# Side-chain swaps in an antibody Fv against a Pseudomonas DUF3077 domain-containing protein

Target, the DUF3077 domain-containing protein (residues unprefixed): MTTDHDLKTVGKTLFGRYDAENIPLFSVSAGVSIEEALEHASCLMGCVRELTLVDSMGDEADVRVWSAHYLGEMAKAIIDDVTIGLKHSRTRP

Starting Fv (heavy chain H:, light chain L:, each numbered sequentially): VH: EVQLVQSGAEVKKPGSSVKVSCKASGGTFRGYVISWVRQAPGQGLEWMGGYLPAFLLANYAQKFQGRVTITADESTSTAYMELSSLRSEDTAVYYCARLMPGGLIKLVDADEYSDYWGQGTLVTVSS VL: DIQMTQSPSSLSASVGDRVTITCRASQSVSRFLNWYQQKPGKAPKLLIYDASSLQSGVPSRFSGSGSGTDFTLTISSLQPEDFATYYCQQHYNFLWTFGQGTKLEIK

Predicted starting complex, target first:
Amino acid sequence: MTTDHDLKTVGKTLFGRYDAENIPLFSVSAGVSIEEALEHASCLMGCVRELTLVDSMGDEADVRVWSAHYLGEMAKAIIDDVTIGLKHSRTRP
Amino acid sequence: EVQLVQSGAEVKKPGSSVKVSCKASGGTFRGYVISWVRQAPGQGLEWMGGYLPAFLLANYAQKFQGRVTITADESTSTAYMELSSLRSEDTAVYYCARLMPGGLIKLVDADEYSDYWGQGTLVTVSS
Amino acid sequence: DIQMTQSPSSLSASVGDRVTITCRASQSVSRFLNWYQQKPGKAPKLLIYDASSLQSGVPSRFSGSGSGTDFTLTISSLQPEDFATYYCQQHYNFLWTFGQGTKLEIK
């Protein structure tokens, strides 16, 4: 039976493709416990929720929308990396 | 090699604002965090806020929320910190730093952990 | 904000001593804690990143340990150039916070 300390991010998820060349700028850090990684992703999605609730008619609304998009991308990358690690833990001999 | 060069020392009156610049040469801020850290005479380091250009995200320490604005101009590789409603307690050396993005993310192209600090800018607030 | 508390606030030691400085976070920061050295009139200098990784060019007498909330910086044999102020700093989230510092003085 796999324990919490054995389940970690694998560091294989790339993201942040902002240039015309579509080259990823970031990766998820390996070796972070799944619990800590998911807590961080939850906090990021909380920020996304707050940014997307704010009145779109206010100053810097475009910046807030882009910030929410980028934070959502990071949260998704963390979750994807966790998912890869979980799949690998089911197939390890 | 990356160098961060800050604007010169300033003397300000209470209630006014100050804007300190930080220009990077030999590199960019893209993918990094631009942090502003101050140090009052005889005191410790105090993180004021940071800006992550890749996410268009500015975060500020709760103590400075509402008084500090951190911005960057990527075309000139220059970051700015503006602190308003100055008080005598704001007398300090203000540092800019280019730091790794932190925590759960890392830069794909970075071979080594790096941090670069500006030379510091003394801001004196006196009546 | 995550609060970082260092202990002790200051200490006196002699060349050759083993010195230990601790840092406690108000909530878990995983391994994402750095140690900095600062000498008067200078910008901080990174010593240890991610709890225990030695920065390039830093002498091996410096070491770091810990994870979660409790961290330690150790200098195994104090040298004259090590008299400085030491700061921990967490980078787990986008709110980088420093400890209040530990001033290491010559005895």

All structures and binding effects here are computed predictions, not laboratory measurements.

## Step 1: H:G31A and H:I105S

H:G31 grazes L25 and F26, while H:I105 in CDR-H3 packs against F15, F26 and M74. The swaps bring a large predicted loss and leave no reliable pose. Serine probably cannot fill isoleucine's hydrophobic site, though the added methyl at H:31 may also matter.

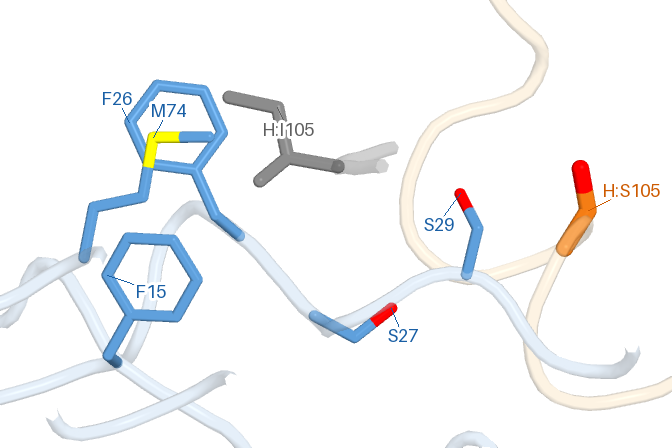
H:I105S overlaid on the earlier pose near F15, F26 and M74, with old side chains gray, new ones orange and target residues blue. The close-ups each come from a single predicted structure, whose polar contacts are dashed; the description keeps to bonds found in a majority of the models.

## Step 2: H:G103F and H:K106R

H:G103 hydrogen-bonds through its backbone to S29, and H:K106 pairs backbones with S27. The variant ranks worse. Phenylalanine reaches V32 and arginine adds a bond to S27, but CDR-L1 loses contacts with A30, V32 and E36. The new ring may displace that loop.

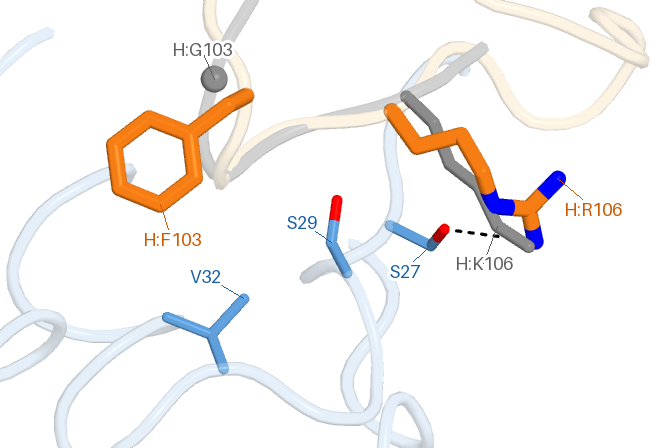
H:G103F and H:K106R beside S27, S29 and V32.

## Step 3: H:F55Y and L:R31Y

H:F55 in CDR-H2 rests on F26, Y70 and M74; L:R31 bonds to the A30 backbone. The predicted effect is positive, and this becomes the working design. H:Y55 adds F15 and trades a backbone bond to S67 for a hydrogen bond to E73. L:Y31 keeps the A30 bond and packs on G31, whose lack of a side chain may welcome a flat ring. Either swap could be responsible.

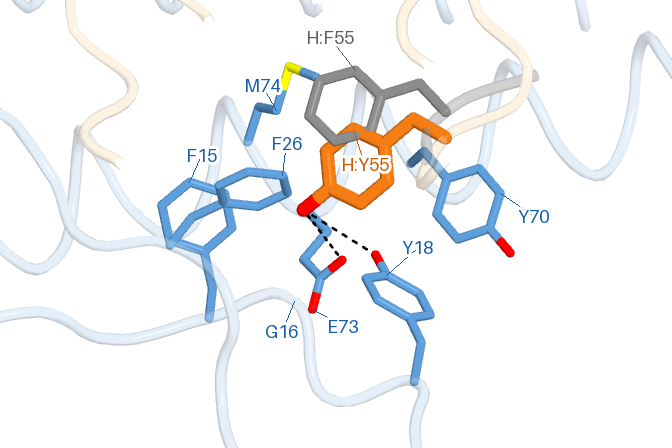
H:F55Y among F15, F26, Y70, E73 and M74.

## Step 4: H:L104Y, H:I105L and H:K106F

H:L104 lies against V32, A37, H40 and I78, and H:I105 against F15, F26 and M74. The backbones of H:L104 and H:K106 pair with S29 and S27. The variant is predicted to bind far worse, with no dependable pose. Reshaping three consecutive residues may disrupt this strand-like pairing.

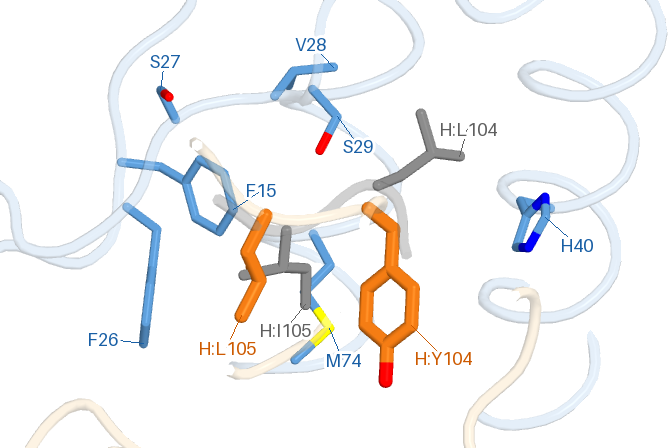
H:L104Y and H:I105L overlaid on the earlier pose near F26, S29, H40 and M74.

## Step 5: H:Y55F, H:K106R and L:N93S

H:Y55 bonds to E73, H:K106 pairs with S27, and L:N93 skims H40. The combination is predicted to be harmless but no improvement, so it is not kept. Phenylalanine retains the hydrophobic contacts and adds Y18, while arginine preserves the pairing and bonds to S29. The E73 bond appears dispensable.

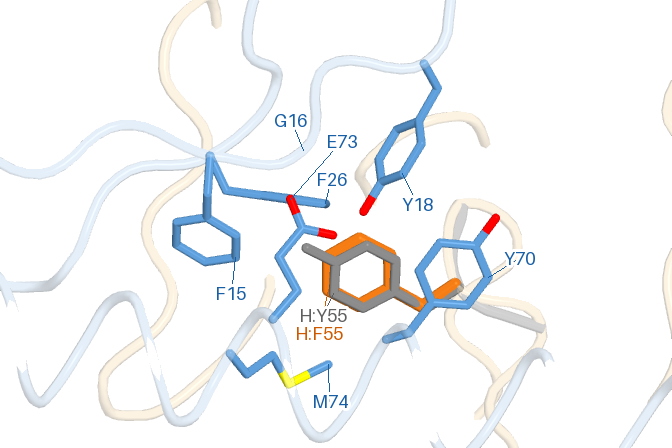
H:Y55F near Y18, F26, Y70, E73 and M74.

## Step 6: H:G31D and H:I105Y

H:G31 brushes F26, and H:I105 sits among F15, F26 and M74. The predicted effect is strongly negative, and no credible pose emerges. Tyrosine may be too large for this site, but both positions change together, as in step 1, so a need for glycine at H:31 remains possible.

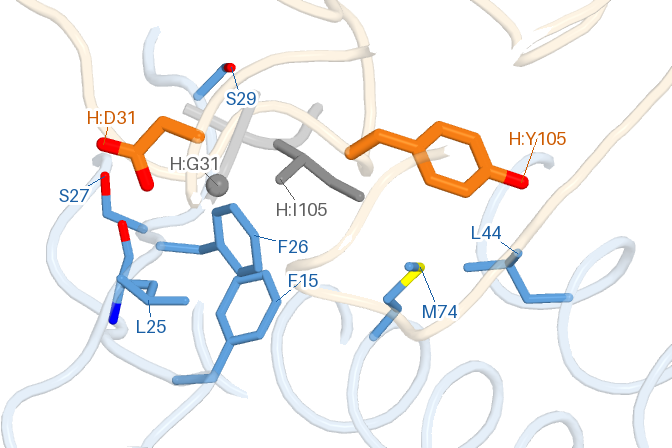
H:I105Y and H:G31D overlaid on the earlier pose near F15, L25, F26 and M74.

## Step 7: H:L57P and L:S30N

H:L57 contacts L71, while L:S30 only grazes V32 and E36. The ranking is essentially unchanged, and the working design stands. Proline shifts to V63 and S67, and asparagine bonds to E36. CDR-H2 gains some contacts and loses others, which may balance out.

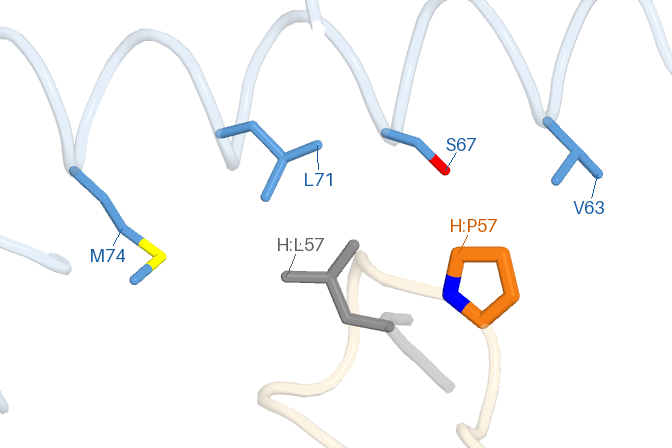
H:L57P beside V63, S67 and L71.

## Step 8: H:L57V and L:F32Y

H:L57 touches L71, and L:F32 packs against S29 and V32. This pair ranks far worse. Valine moves to S67, tyrosine hardly reaches V32, and bonds to S29, A30 and from L:S28 to E36 disappear. Since step 7 tolerates losing L71, the added hydroxyl at L:32 is the likelier cause.

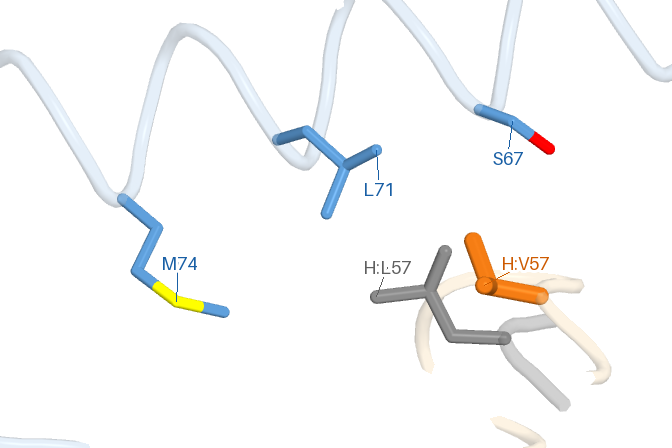
H:L57V beside S67 and L71.

## Step 9: H:Y55F and L:S30Y

H:Y55 bonds to E73 from its hydrophobic site; L:S30 sits loosely by V32 and E36. The result is a predicted loss. L:Y30 packs on both and bonds to S33, but the L:S28 bond to E36 goes. H:Y55F is tolerated in step 5, which points toward bulk at L:30.

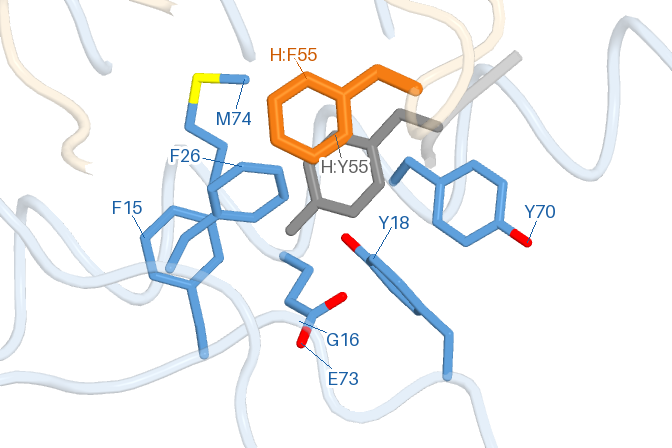
H:Y55F near F15, F26, Y70, E73 and M74.

## Step 10: H:V108W and L:S30R

H:V108 pairs backbones with L25 and packs along L25 to S27, while L:S30 makes little contact. The swaps are predicted to be very harmful. Tryptophan reaches L14 and P24, and arginine forms salt bridges with E36 and E39, yet H:I105 loses M74 and L:Y31 loses G31. Larger peripheral residues may unseat the central contacts.

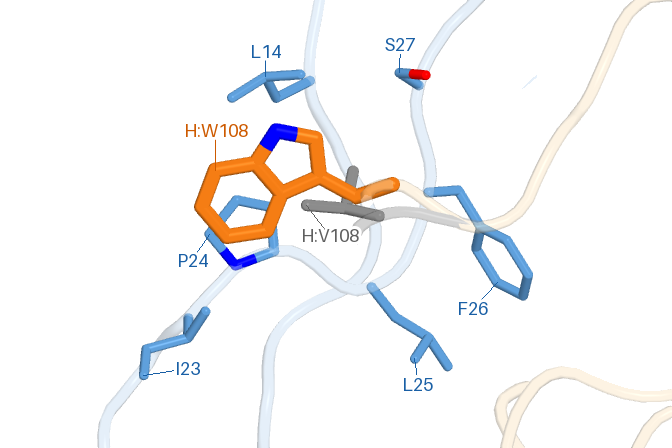
H:V108W against L14, P24, L25 and F26.

## Step 11: H:G103F, H:K106R and L:Y31R

H:G103 and H:K106 hold S29 and S27 through their backbones, and L:Y31 engages A30 and G31. The variant ranks far worse. Phenylalanine lies on H40 and L44 without the S29 bond, and L:R31 scarcely meets the target. With H:K106R tolerated in step 5, this and step 2 suggest that H:103 should stay small.

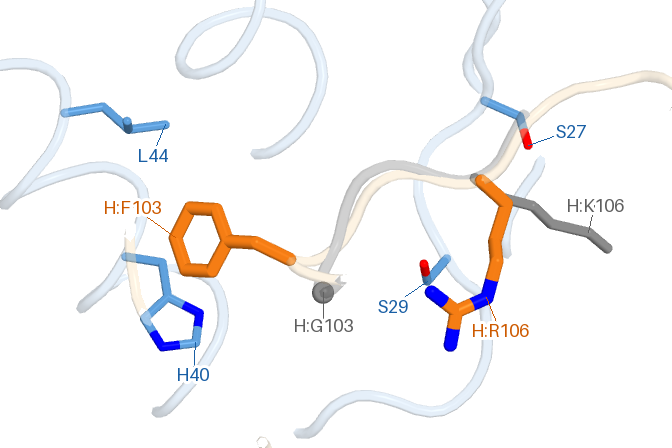
H:G103F and H:K106R near S27, S29, H40 and L44.

## Step 12: H:L104Y, L:Y92I and L:F94V

H:L104 covers V32, A37, H40 and I78; in CDR-L3, L:Y92 engages H40 and L:F94 touches L44. A large predicted loss follows. H:Y104 keeps its S29 bonds but loses I78, and the smaller light-chain residues largely leave the target. Lost packing or a poorly accommodated hydroxyl could explain this.

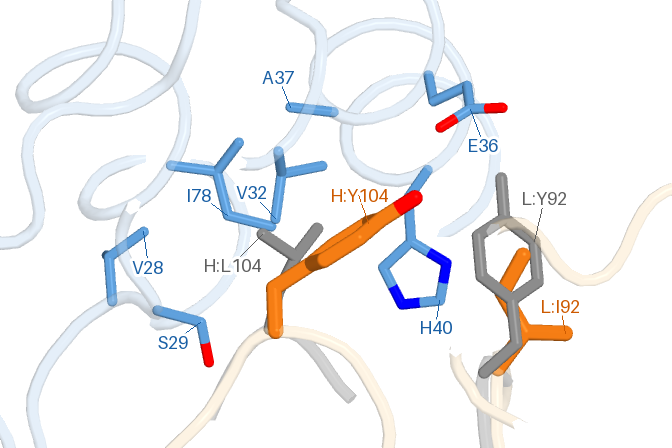
H:L104Y and L:Y92I around S29, V32, A37, H40 and I78.

## Step 13: H:L57G, L:F32L and L:Y92E

The outgoing residues contact L71, the S29/V32 surface and H40, respectively. The variant is predicted to bind much worse. Glycine and leucine hold no lasting contact, and glutamate only brushes H40. Three packing surfaces shrink at once, and the new negative charge may be unwelcome near E36 and E39.

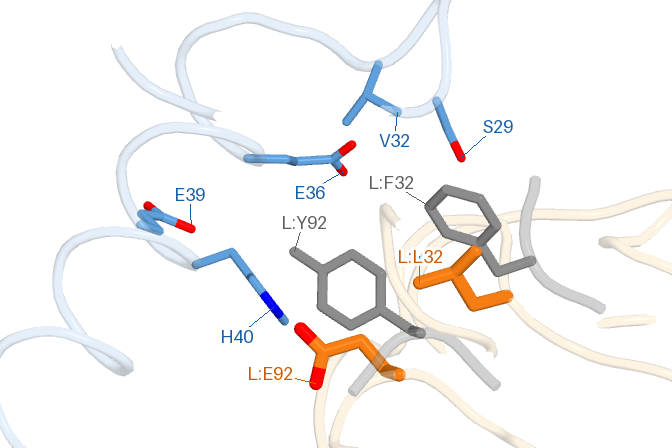
L:Y92E and L:F32L near S29, V32, E36, E39 and H40.

## Step 14: H:A54I, H:Y55L and H:L104F

H:A54 touches F26, H:Y55 spans F15, F26, Y70, E73 and M74, and H:L104 covers V32, A37, H40 and I78. The set is predicted to be helpful and becomes the working design. Isoleucine adds Y18 and L25, leucine trades F15 and E73 for Y18, and phenylalanine trades I78 for E36 while keeping the S29 bonds. Broader nonpolar packing plausibly outweighs the loss of CDR-L3 contacts with H40 and L44, though no swap is isolated.

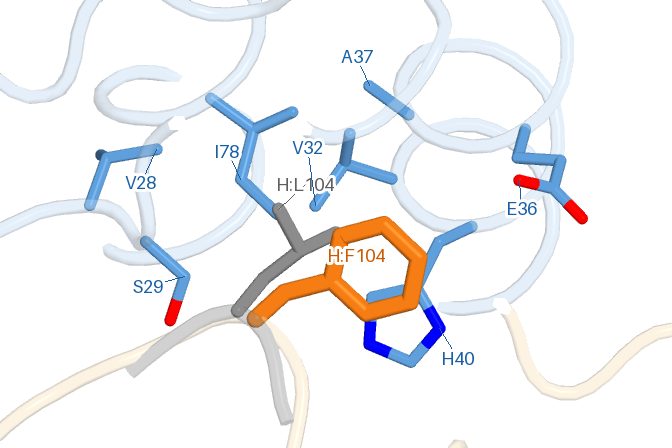
H:L104F beside S29, V32, E36, A37 and H40.

## Step 15: H:I34V, H:I54A and L:Y31R

H:I34 has no stable target contact, H:I54 packs on Y18, L25 and F26, and L:Y31 lies on A30 and G31. The predicted effect is strongly negative. Alanine loses L25, arginine retains only the A30 bond, and H:L55 leaves M74. The two reversions probably remove useful packing, although H:I34V could act indirectly.

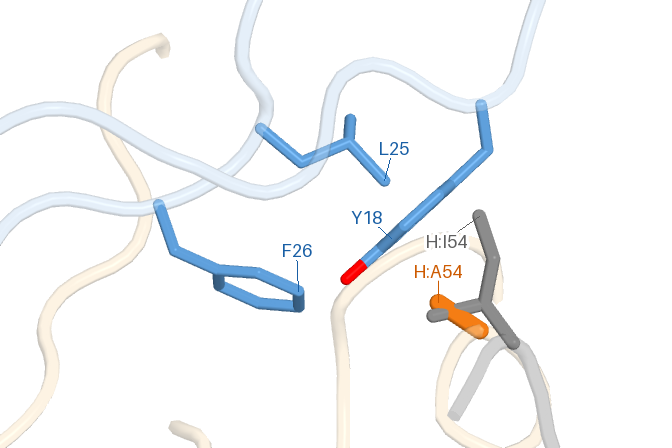
H:I54A beside Y18, L25 and F26.

## Step 16: H:V108I, L:Y92F and L:N93L

H:V108 runs along L25 to S27, L:Y92 rests on E36, and L:N93 skims H40. The variant ranks worse. Isoleucine reaches L14 and P24 and leucine packs on H40, but L:F92 loosens, and CDR-H2 loses contacts with M74 and Y70. As in step 10, peripheral gains may come at the center's expense.

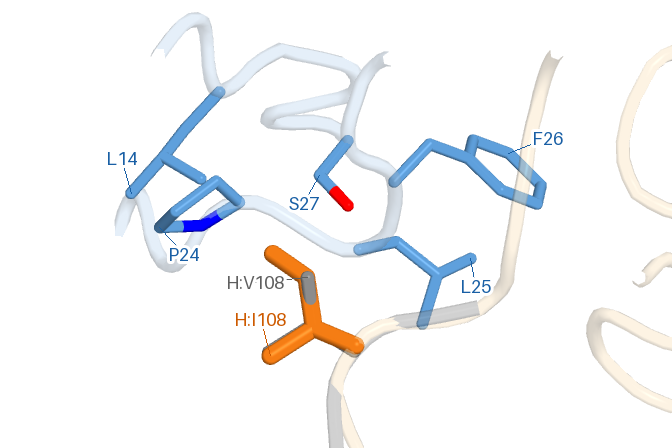
H:V108I against L14, P24, L25 and F26.

## Step 17: H:F104L, H:K106R and L:F32Y

H:F104 spans V32, E36, A37 and H40, H:K106 lies along S27 and S29, and L:F32 packs on S29 and V32. The predicted loss is large. Leucine trades E36 and A37 for I78, arginine preserves lysine's contacts, and tyrosine pulls away, as in step 8. Earlier designs accommodate both heavy-chain residues, so suspicion again falls on L:F32Y.

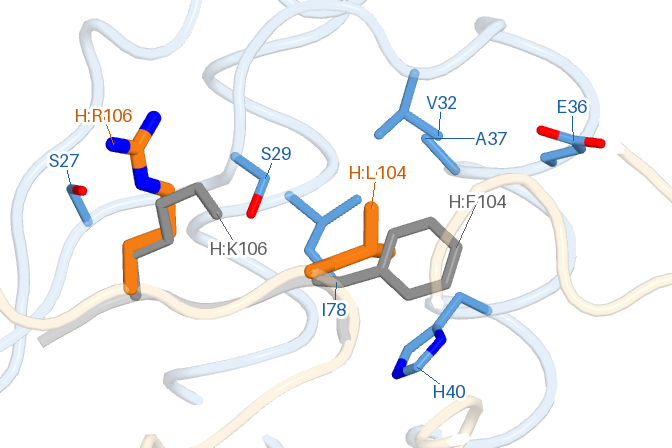
H:F104L and H:K106R near S27, S29, V32, H40 and I78.

## Step 18: H:I54T, H:L57Y and L:Y31K

H:I54 covers Y18, L25 and F26, H:L57 now only grazes L71 and M74, and L:Y31 holds A30 and G31. The swaps are predicted to be harmful. Tyrosine packs on L71 and M74, but threonine retains only Y18 and lysine loses steady contact. As in step 15, reduced packing at H:54 and L:31 is the likely cost.

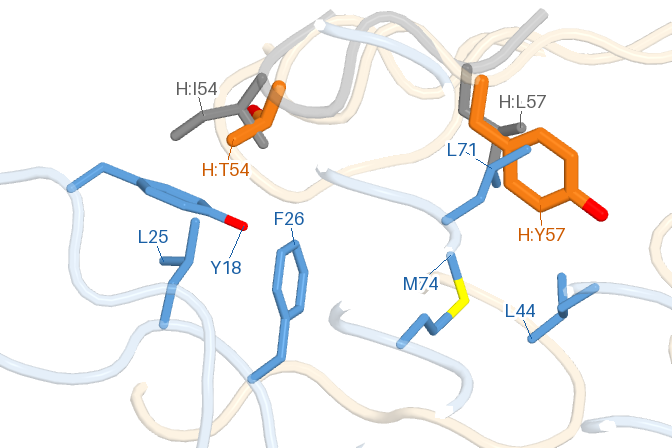
H:I54T and H:L57Y near Y18, L25, F26, L71 and M74.

## The final design

The best design comes from step 14 and carries H:A54I, H:F55L, H:L104F and L:R31Y. It ranks better than the start, and its interface is predicted with confidence.

Final sequence: VH: EVQLVQSGAEVKKPGSSVKVSCKASGGTFRGYVISWVRQAPGQGLEWMGGYLPILLLANYAQKFQGRVTITADESTSTAYMELSSLRSEDTAVYYCARLMPGGFIKLVDADEYSDYWGQGTLVTVSS VL: DIQMTQSPSSLSASVGDRVTITCRASQSVSYFLNWYQQKPGKAPKLLIYDASSLQSGVPSRFSGSGSGTDFTLTISSLQPEDFATYYCQQHYNFLWTFGQGTKLEIK

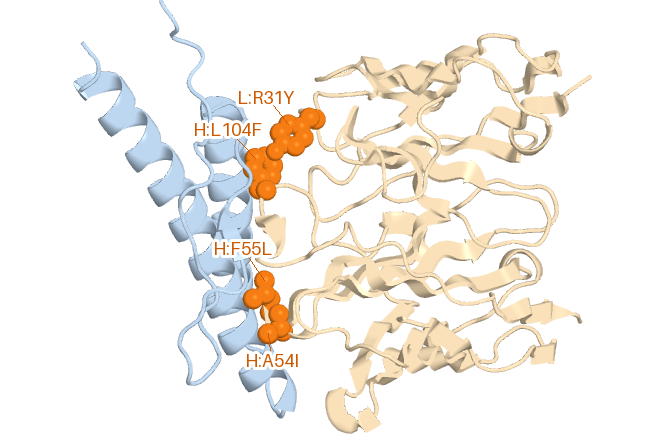
The final complex, with the target pale blue, the binder pale orange and side chains that differ from the start as orange spheres.

## What the target wants

The predictions favor a CDR-H3 whose backbone pairs with L25, S27 and S29, flanked by nonpolar packing around F26. That means glycine at H:103, phenylalanine or leucine at H:104, isoleucine at H:105, leucine at H:107 and compact valine at H:108; H:106 accepts lysine or arginine. In CDR-H2, hydrophobic residues at H:54 to H:56 cover Y18, F26, W66, Y70 and M74.

On the light chain, the predictions favor L:Y31 against A30 and G31, and L:F32 against S29 and V32. Polar contacts from H:R30 to D19 and L:S28 to E36 complete the interface.

Changes to avoid include bulk at H:103, H:108 or L:30, tyrosine at H:104 or L:32, and replacing H:G31 and H:I105 together. Because every step combines swaps, these preferences are inferences. Across the series, new contacts often fail to pay when established ones loosen.